# Editing a minibinder against ribosomal RNA large subunit methyltransferase H

The surface this binder covers is formed by two helices of the target and their neighbouring loops, where hydrophobic side chains lie among polar and charged ones. The target is bacterial ribosomal RNA large subunit methyltransferase H. The binder, a 74-residue minibinder, meets it with two helices and the loop between them.

Target sequence: MKITILAVGRLKEPHWRAAQREYLERLEHFAKLELRELEEDAQFLAQLPAGAKLVLLDEKAPSIDSEAWAAQVIGEAEMRFGAKGLVFAIGGADGLPEALRALAWKSISFGRATLPHRLARIVLLEQIYRAFTILRGLPYHRGG

Starting binder sequence: GKEEREKFLAFLKFIRKHIQAKGVYIGPALRVLAKAAEEHIKEEPKLSEEEKKELLELLDEIREELEEKIKEQQ

This is the structural model for those sequences.
Amino acid sequence: MKITILAVGRLKEPHWRAAQREYLERLEHFAKLELRELEEDAQFLAQLPAGAKLVLLDEKAPSIDSEAWAAQVIGEAEMRFGAKGLVFAIGGADGLPEALRALAWKSISFGRATLPHRLARIVLLEQIYRAFTILRGLPYHRGG
Amino acid sequence: GKEEREKFLAFLKFIRKHIQAKGVYIGPALRVLAKAAEEHIKEEPKLSEEEKKELLELLDEIREELEEKIKEQQ
């Protein structure tokens, strides 16, 4: 399955980039994953992969647990969308463009706490990785 | 130097600030950030050995707090 992550803003500091890279390396064993850093929110629409299902990371959306991430997001996509894949959109400090909400297959939050955008990106990667470990029956979900 | 020390100190305080955030995924994400911080502190040529020691001791304290939080979520 192909997974694209569109995130506004560049991780400039080496330790932030290293944390992101560690997750990308873990995830390459499960999916064809690409992360694209956008300069501004207006670029989201132009960067959406054709036919991929859009998941928005939206603070106002409901949160779901790791089992639901595994079954209802990653697992459902593998069964139904295969080669078309998923695209995750993470807005910058100013949020996501309203036009993008109309295209979303799902909108999800990480709970009520507002996370700084850089941490939210790392948390997204952790949640995707955890979902794959659940689907593959690997011992990670509780040892986090 | 002072600039590098302040950058790393701010990053470690950022990690500590978020330890109590809700979500089973927060702890593991912060653990990865702490690992990245440790590696870059140790390798930073512009930090003195004294500055490295200060930052790594703070990081050790933060890791203890972090591991306690992760255990509580089980």

All structures and binding changes here are computed predictions, not measurements. Each step edits the best design so far and is compared with it.

## Step 1: Y25W + A29I

Binder loop residue Y25 hydrogen-bonds to the backbone of target F110 and rests against F110, V123 and Q127. Binder A29, in helix 2, touches target V123. As far as predicted binding goes, Y25W + A29I is highly detrimental, and the starting design stays.

W25 keeps only the V123 contact, while I29 reaches target I122, V123 and E126. The lost hydrogen bond, crowding by larger side chains, or both may be responsible.

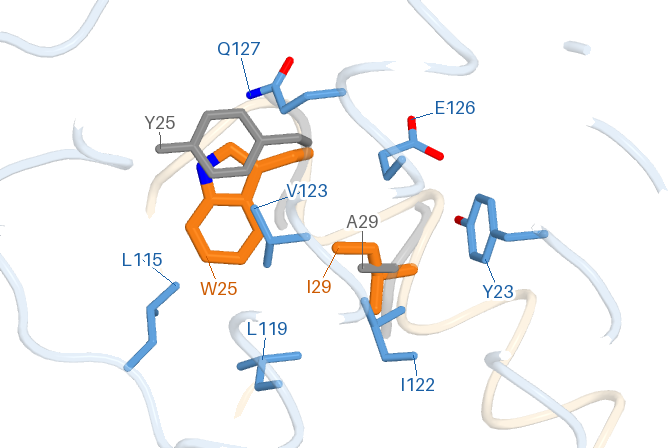
Y25W and A29I near target I122, V123, E126 and Q127, with old side chains gray, new ones orange and target residues blue. In every panel, a dashed line is a polar contact in that particular model; only those that persist from model to model count as bonds in the text.

## Step 2: H18S + A21F + P28D

Binder H18, in helix 1, touches target P116 and L119. Loop residue A21 has no lasting contact, and P28, in helix 2, meets target E126. H18S + A21F + P28D improves predicted binding and is carried forward.

S18 only grazes L119, but F21 covers target A113, L115, P116 and L119. D28 forms a salt bridge with target R130, despite lying near the negative E126. Hydrophobic burial and charge pairing could both contribute.

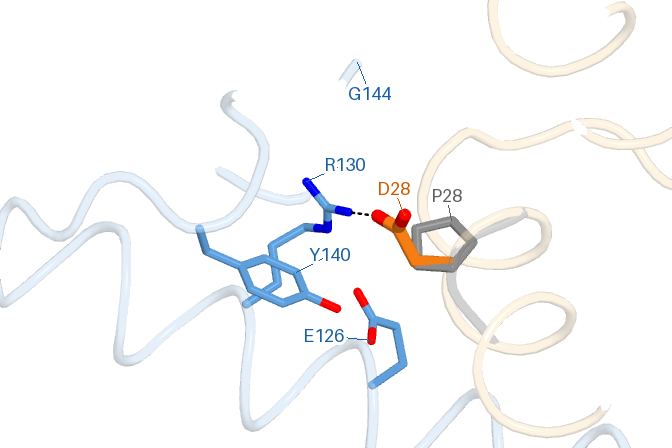
P28D with target E126, R130, Y140 and G144.

## Step 3: F11Y + A29F

Binder F11, in helix 1, lies against target H15 and W16, and A29 against target V123. F11Y + A29F is likely a major setback for modelled binding and is dropped.

The variant cannot be placed reliably on the target. One possibility is that a ring does not fit where alanine sat.

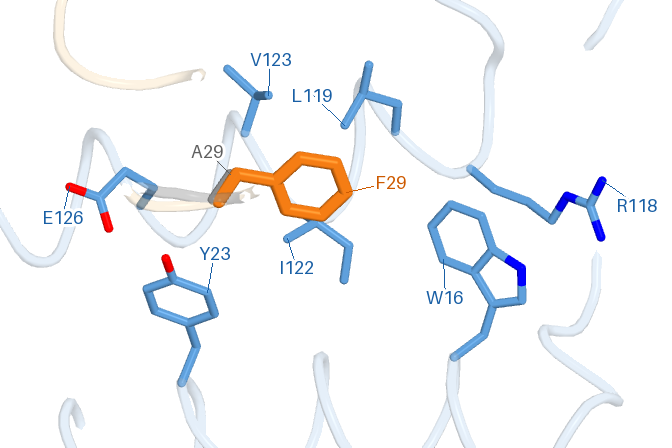
A29F, overlaid on the earlier design's pose, near target Y23, I122, V123 and E126.

## Step 4: F21A + Y25F + H40F

Binder F21 covers the target patch around L115, Y25 hydrogen-bonds to target F110, and H40, in helix 2, touches target P14 and H15. The F21A + Y25F + H40F mutant is expected to bind far less avidly than the best design so far.

Its contacts are uncertain. Removing the F21 ring or the Y25 hydroxyl could be costly, as could replacing the polar histidine.

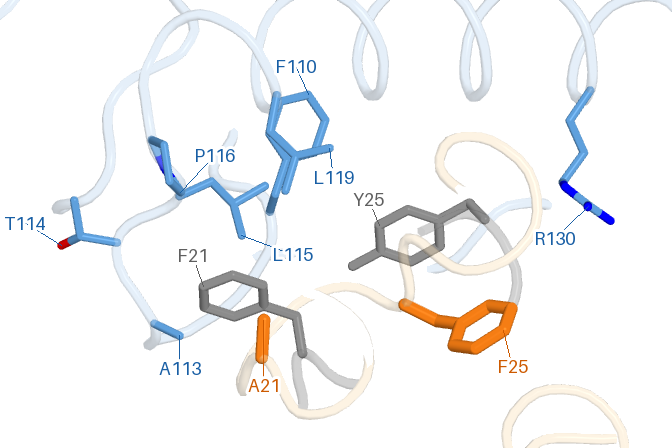
Y25F and F21A, overlaid on the earlier design's pose, near target F110, A113, L115 and P116.

## Step 5: F21Y + L33Y

Binder F21 contacts target A113, L115, P116 and L119, while L33, in helix 2, contacts target W16 and A19. F21Y + L33Y is predicted to render the binder much less potent at binding and is discarded.

No dependable arrangement emerges. Both sites are largely nonpolar and may accommodate a hydroxyl or extra bulk poorly.

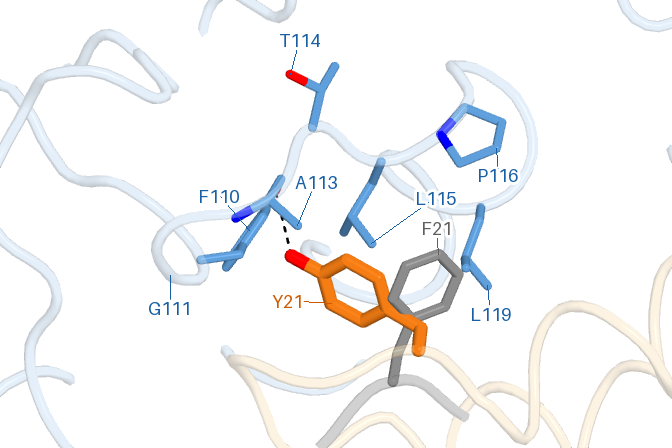
F21Y beside target A113, L115, P116 and L119.

## Step 6: F11M + V32M

Binder F11 rests on target H15 and W16, and V32, in helix 2, sits among target A19, E22 and Y23. For computed binding, F11M + V32M is strongly detrimental, so neither edit stays.

The binding geometry is unresolved. Flexible methionines may fit less snugly than a flat ring and a compact valine.

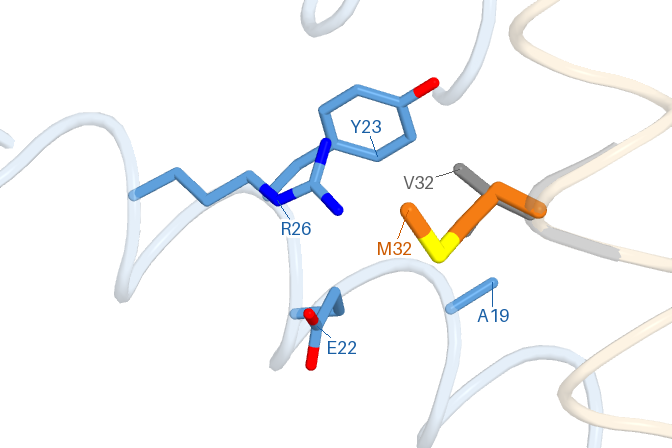
V32M with target A19, E22, Y23 and R26.

## Step 7: A29L + L33N

Binder A29 faces target V123, and L33, one turn along, faces target W16 and A19. A29L + L33N greatly weakens predicted binding and is set aside.

With no trustworthy complex, the explanation is tentative: leucine may crowd a tight site, while asparagine brings a polar amide to a hydrophobic one.

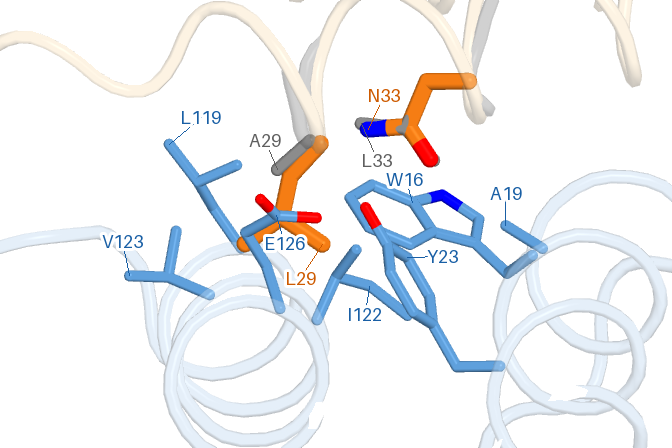
A29L and L33N, overlaid on the earlier design's pose, near target W16, A19 and V123.

## Step 8: F21R + L30M + R31Q

Binder F21 lies on the patch around target L115. In helix 2, L30 only brushes target L119 and R31 has no consistent partner. F21R + L30M + R31Q is likely a severe setback for predicted binding.

The new contacts cannot be assigned, but putting a charged arginine on a nonpolar patch is a plausible cause.

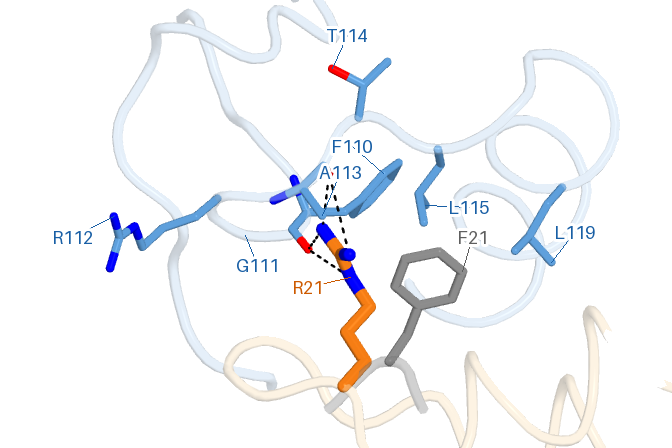
F21R near target F110, R112, A113 and L115.

## Step 9: F14Y + S18E + Y25F

Binder F14, in helix 1, touches target W16, P116 and L119. S18 grazes that same leucine, and Y25 hydrogen-bonds to target F110. The F14Y + S18E + Y25F mutant should, by prediction, bind far less avidly and is not kept.

Its placement is doubtful. Added polarity near L119 may hurt, as may losing the Y25 hydroxyl.

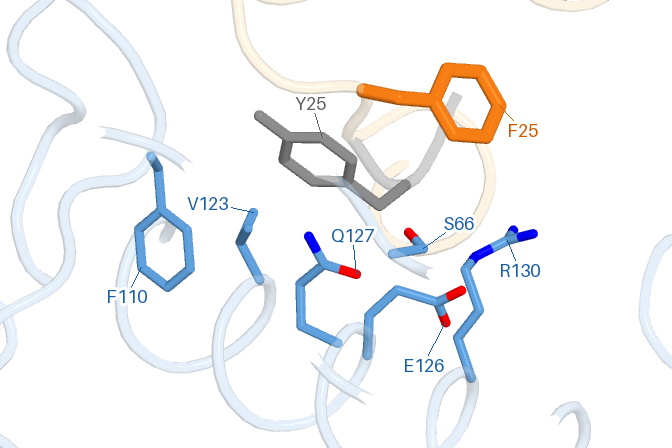
Y25F, overlaid on the earlier design's pose, near target F110, V123 and Q127.

## Step 10: V32A + H40F

Binder V32 meets target A19, E22 and Y23, and H40 meets target P14 and H15. V32A + H40F is expected to leave the binder much less potent at binding than the best design so far.

No reliable binding mode is found. Alanine may leave a gap, and phenylalanine lacks histidine's ability to hydrogen-bond.

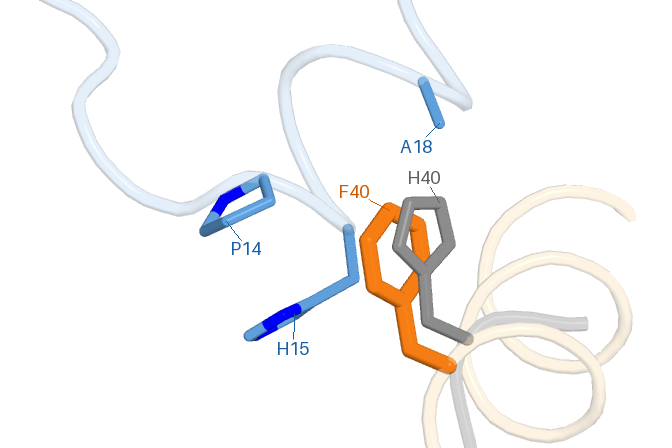
H40F with target P14, H15 and A18.

## Step 11: F14V + A37G

Binder F14 spans target W16, P116 and L119, whereas A37, in helix 2, makes no persistent contact. As far as predicted binding goes, F14V + A37G is beneficial, and both edits are carried forward.

V14 touches only W16, and G37 skims target H15. In the binder loop, F21 trades target P116 and L119 for F110. Y25 loses its hydrogen bond to F110, but binder V24 now lies against that residue and bonds to it backbone to backbone. Smaller side chains may let the binder settle into a better fit.

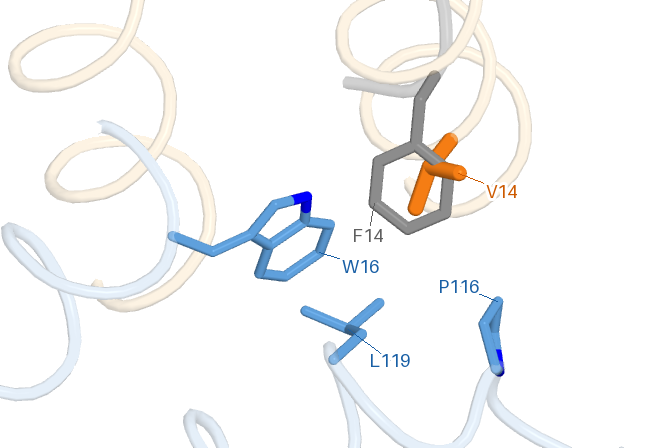
F14V with target W16, P116 and L119.

## Step 12: F11H + A29P

Binder F11 contacts target H15 and W16, and A29 now touches target E126. F11H + A29P weakens modelled binding and is dropped.

H11 keeps H15 and hydrogen-bonds to W16, while P29 touches target V123 and E126. Binder D28 exchanges its salt bridge to target R130 for one to R26 and a hydrogen bond to Y23, and binder Y25 loses a backbone hydrogen bond to target Q127. Proline may disturb the local backbone, though the histidine could also matter.

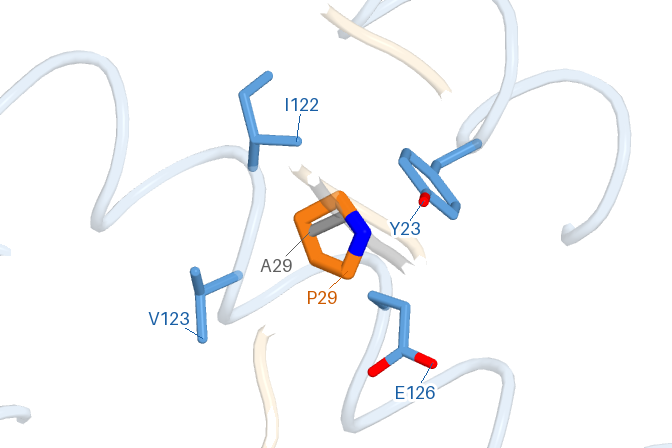
A29P with target Y23, I122, V123 and E126.

## Step 13: F21M + D28I

Binder F21 touches target F110, A113 and L115, and D28 pairs with target R130 near E126. F21M + D28I is likely a setback for predicted binding and is not retained.

M21 loses F110, and I28 rests on E126 without a salt bridge. Binder Y25 gains packing, but V24 loses its backbone bond to target F110. These losses may outweigh any relief of charge repulsion.

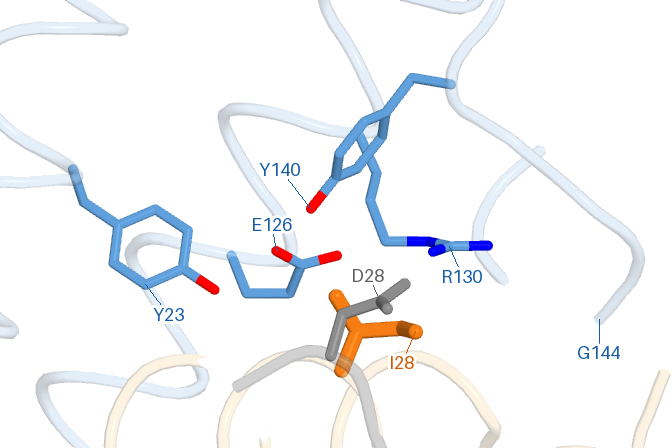
D28I near target Y23, E126, R130 and Y140.

## Step 14: F11L + L33G

Binder F11 and L33 share target W16, also touching H15 and A19 respectively. The F11L + L33G mutant is predicted to bind much less avidly than the best design so far.

Its position on the target is unclear. Glycine removes a hydrophobic side chain and may also loosen helix 2.

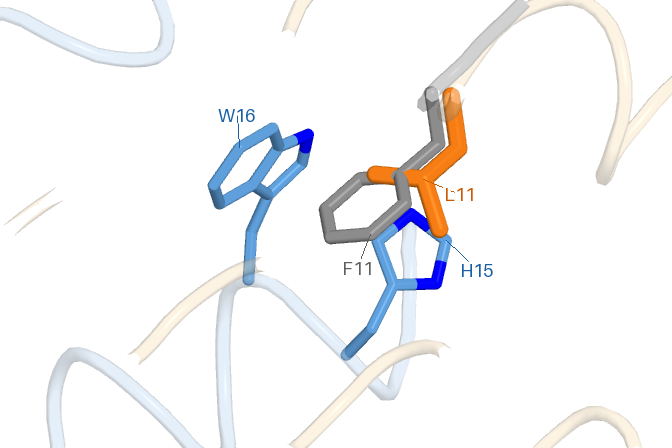
F11L with target H15 and W16.

## Step 15: F21P + I26V

In the binder loop, F21 contacts target F110, A113 and L115, and I26 contacts target V123. As modelled, F21P + I26V may render the binder less potent at binding, and it is discarded.

V26 retains V123, but P21 has no stable partner, and binder V24 loses its backbone bond to F110. The ring may help hold the loop in place.

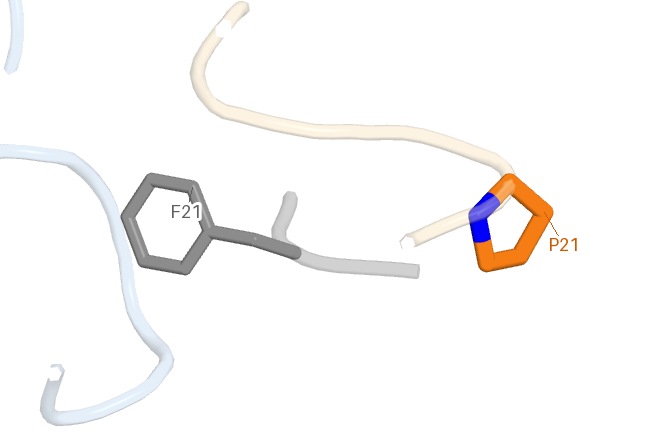
F21P, with the old binder overlaid on the new pose and no target residue near enough to draw.

## Step 16: K7E + F8L

In binder helix 1, K7 scarcely reaches target E13, and F8 touches target H15. For predicted binding, K7E + F8L is beneficial, and the pair is carried forward.

L8 keeps H15, and E7 lies against E13 and H15. Binder H40 gains a hydrogen bond to H15, and A36 gains contact with target A19. Closer seating may offset the like charges of E7 and E13, but the contacts do not fully explain the gain.

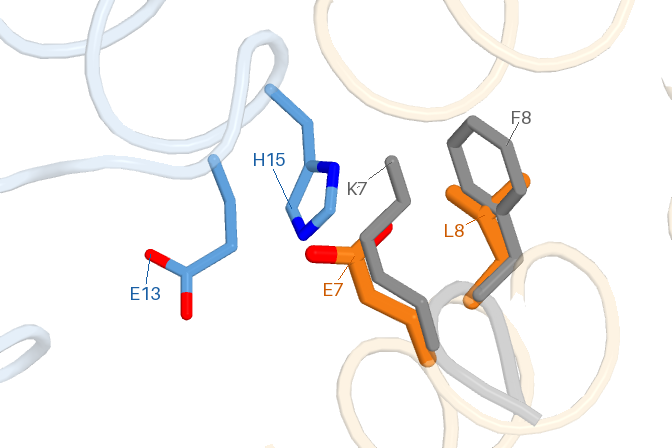
K7E and F8L with target E13 and H15.

## Step 17: L30F + A36L

In binder helix 2, L30 grazes target L119, and A36 sits against target H15 and A19. L30F + A36L sharply weakens computed binding and is rejected.

F30 rests on L119, but L36 loses H15, and binder E7 parts from target E13 and H15. The added bulk may lever the binder away there.

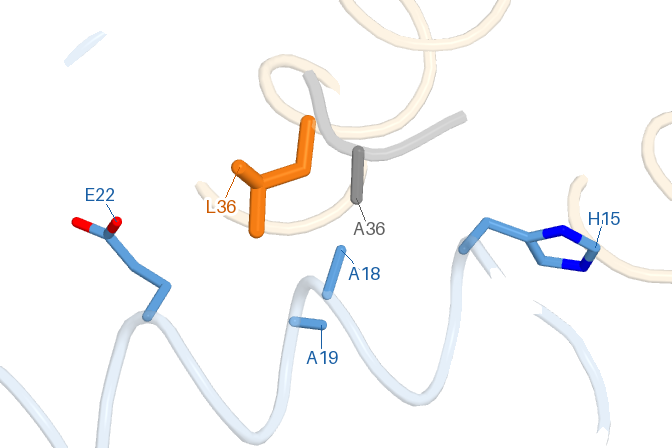
A36L with target H15, A18, A19 and E22.

## Step 18: L9K + F11L

Binder L9, in helix 1, has no regular target contact, while F11 touches target H15 and W16. L9K + F11L is likely a wash for predicted binding, so the best design so far stands.

K9 remains free of the target, and L11 keeps both contacts. Leucine apparently suffices, which points to L33G as the likelier problem in step 14, although the background differs.

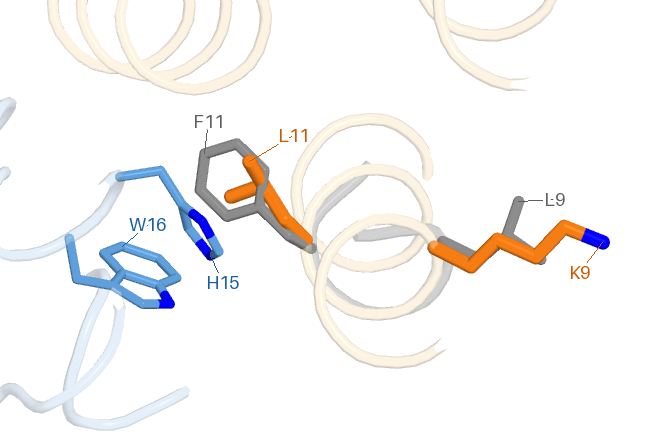
F11L and L9K, with target H15 and W16.

## Step 19: F11Y + S18T

Binder F11 lies on target H15 and W16, and S18 just reaches target L119. The F11Y + S18T mutant is expected to bind about as well as the best design so far and is not adopted.

Y11 preserves both contacts, T18 rests on L119, and binder L33 loses target A19. Tolerance of tyrosine here suggests that A29F drove the loss in step 3.

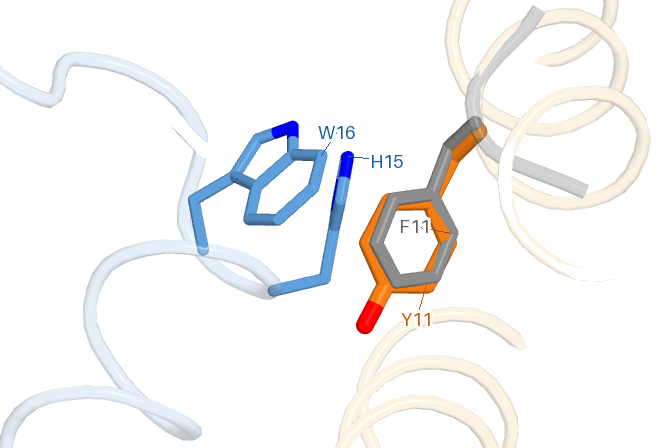
F11Y with target H15 and W16.

## The design with K7E + F8L + F14V + H18S + A21F + P28D + A37G

The overall best design combines steps 2, 11 and 16. It is predicted to bind far better than the start, and its interface is modelled with confidence.

Final binder sequence: GKEEREELLAFLKVIRKSIQFKGVYIGDALRVLAKAGEEHIKEEPKLSEEEKKELLELLDEIREELEEKIKEQQ

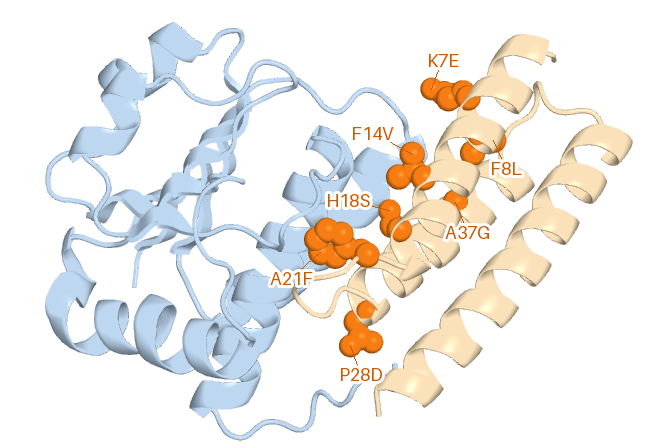
The final complex, with the target pale blue, the binder pale orange and side chains that differ from the start as orange spheres.

## What this target wants from a binder

Because edits always come in groups, preferences at single positions are inferences. In the binder loop, the predictions favor phenylalanine at 21 against target F110, A113 and L115, with backbone hydrogen bonds from V24 to target F110 and from Y25 to target Q127. Nearby, hydrophobic I26 covers target V123, and acidic D28 pairs with target R130.

Along helix 2, they favor alanine at 29 and 36, aliphatic V32 and L33 against the target helix bearing W16 and A19, and histidine at 40 to bond with target H15. Helix 1 is more forgiving: E7, L8 and a compact V14 suit the target surface from E13 to W16, position 11 accepts phenylalanine, leucine or tyrosine, and 18 accepts serine or threonine.

The predictions disfavor combinations that enlarge binder A29 or A36, replace F21, Y25 or H40, remove the charge at 28, or change the size or polarity of V32 and L33.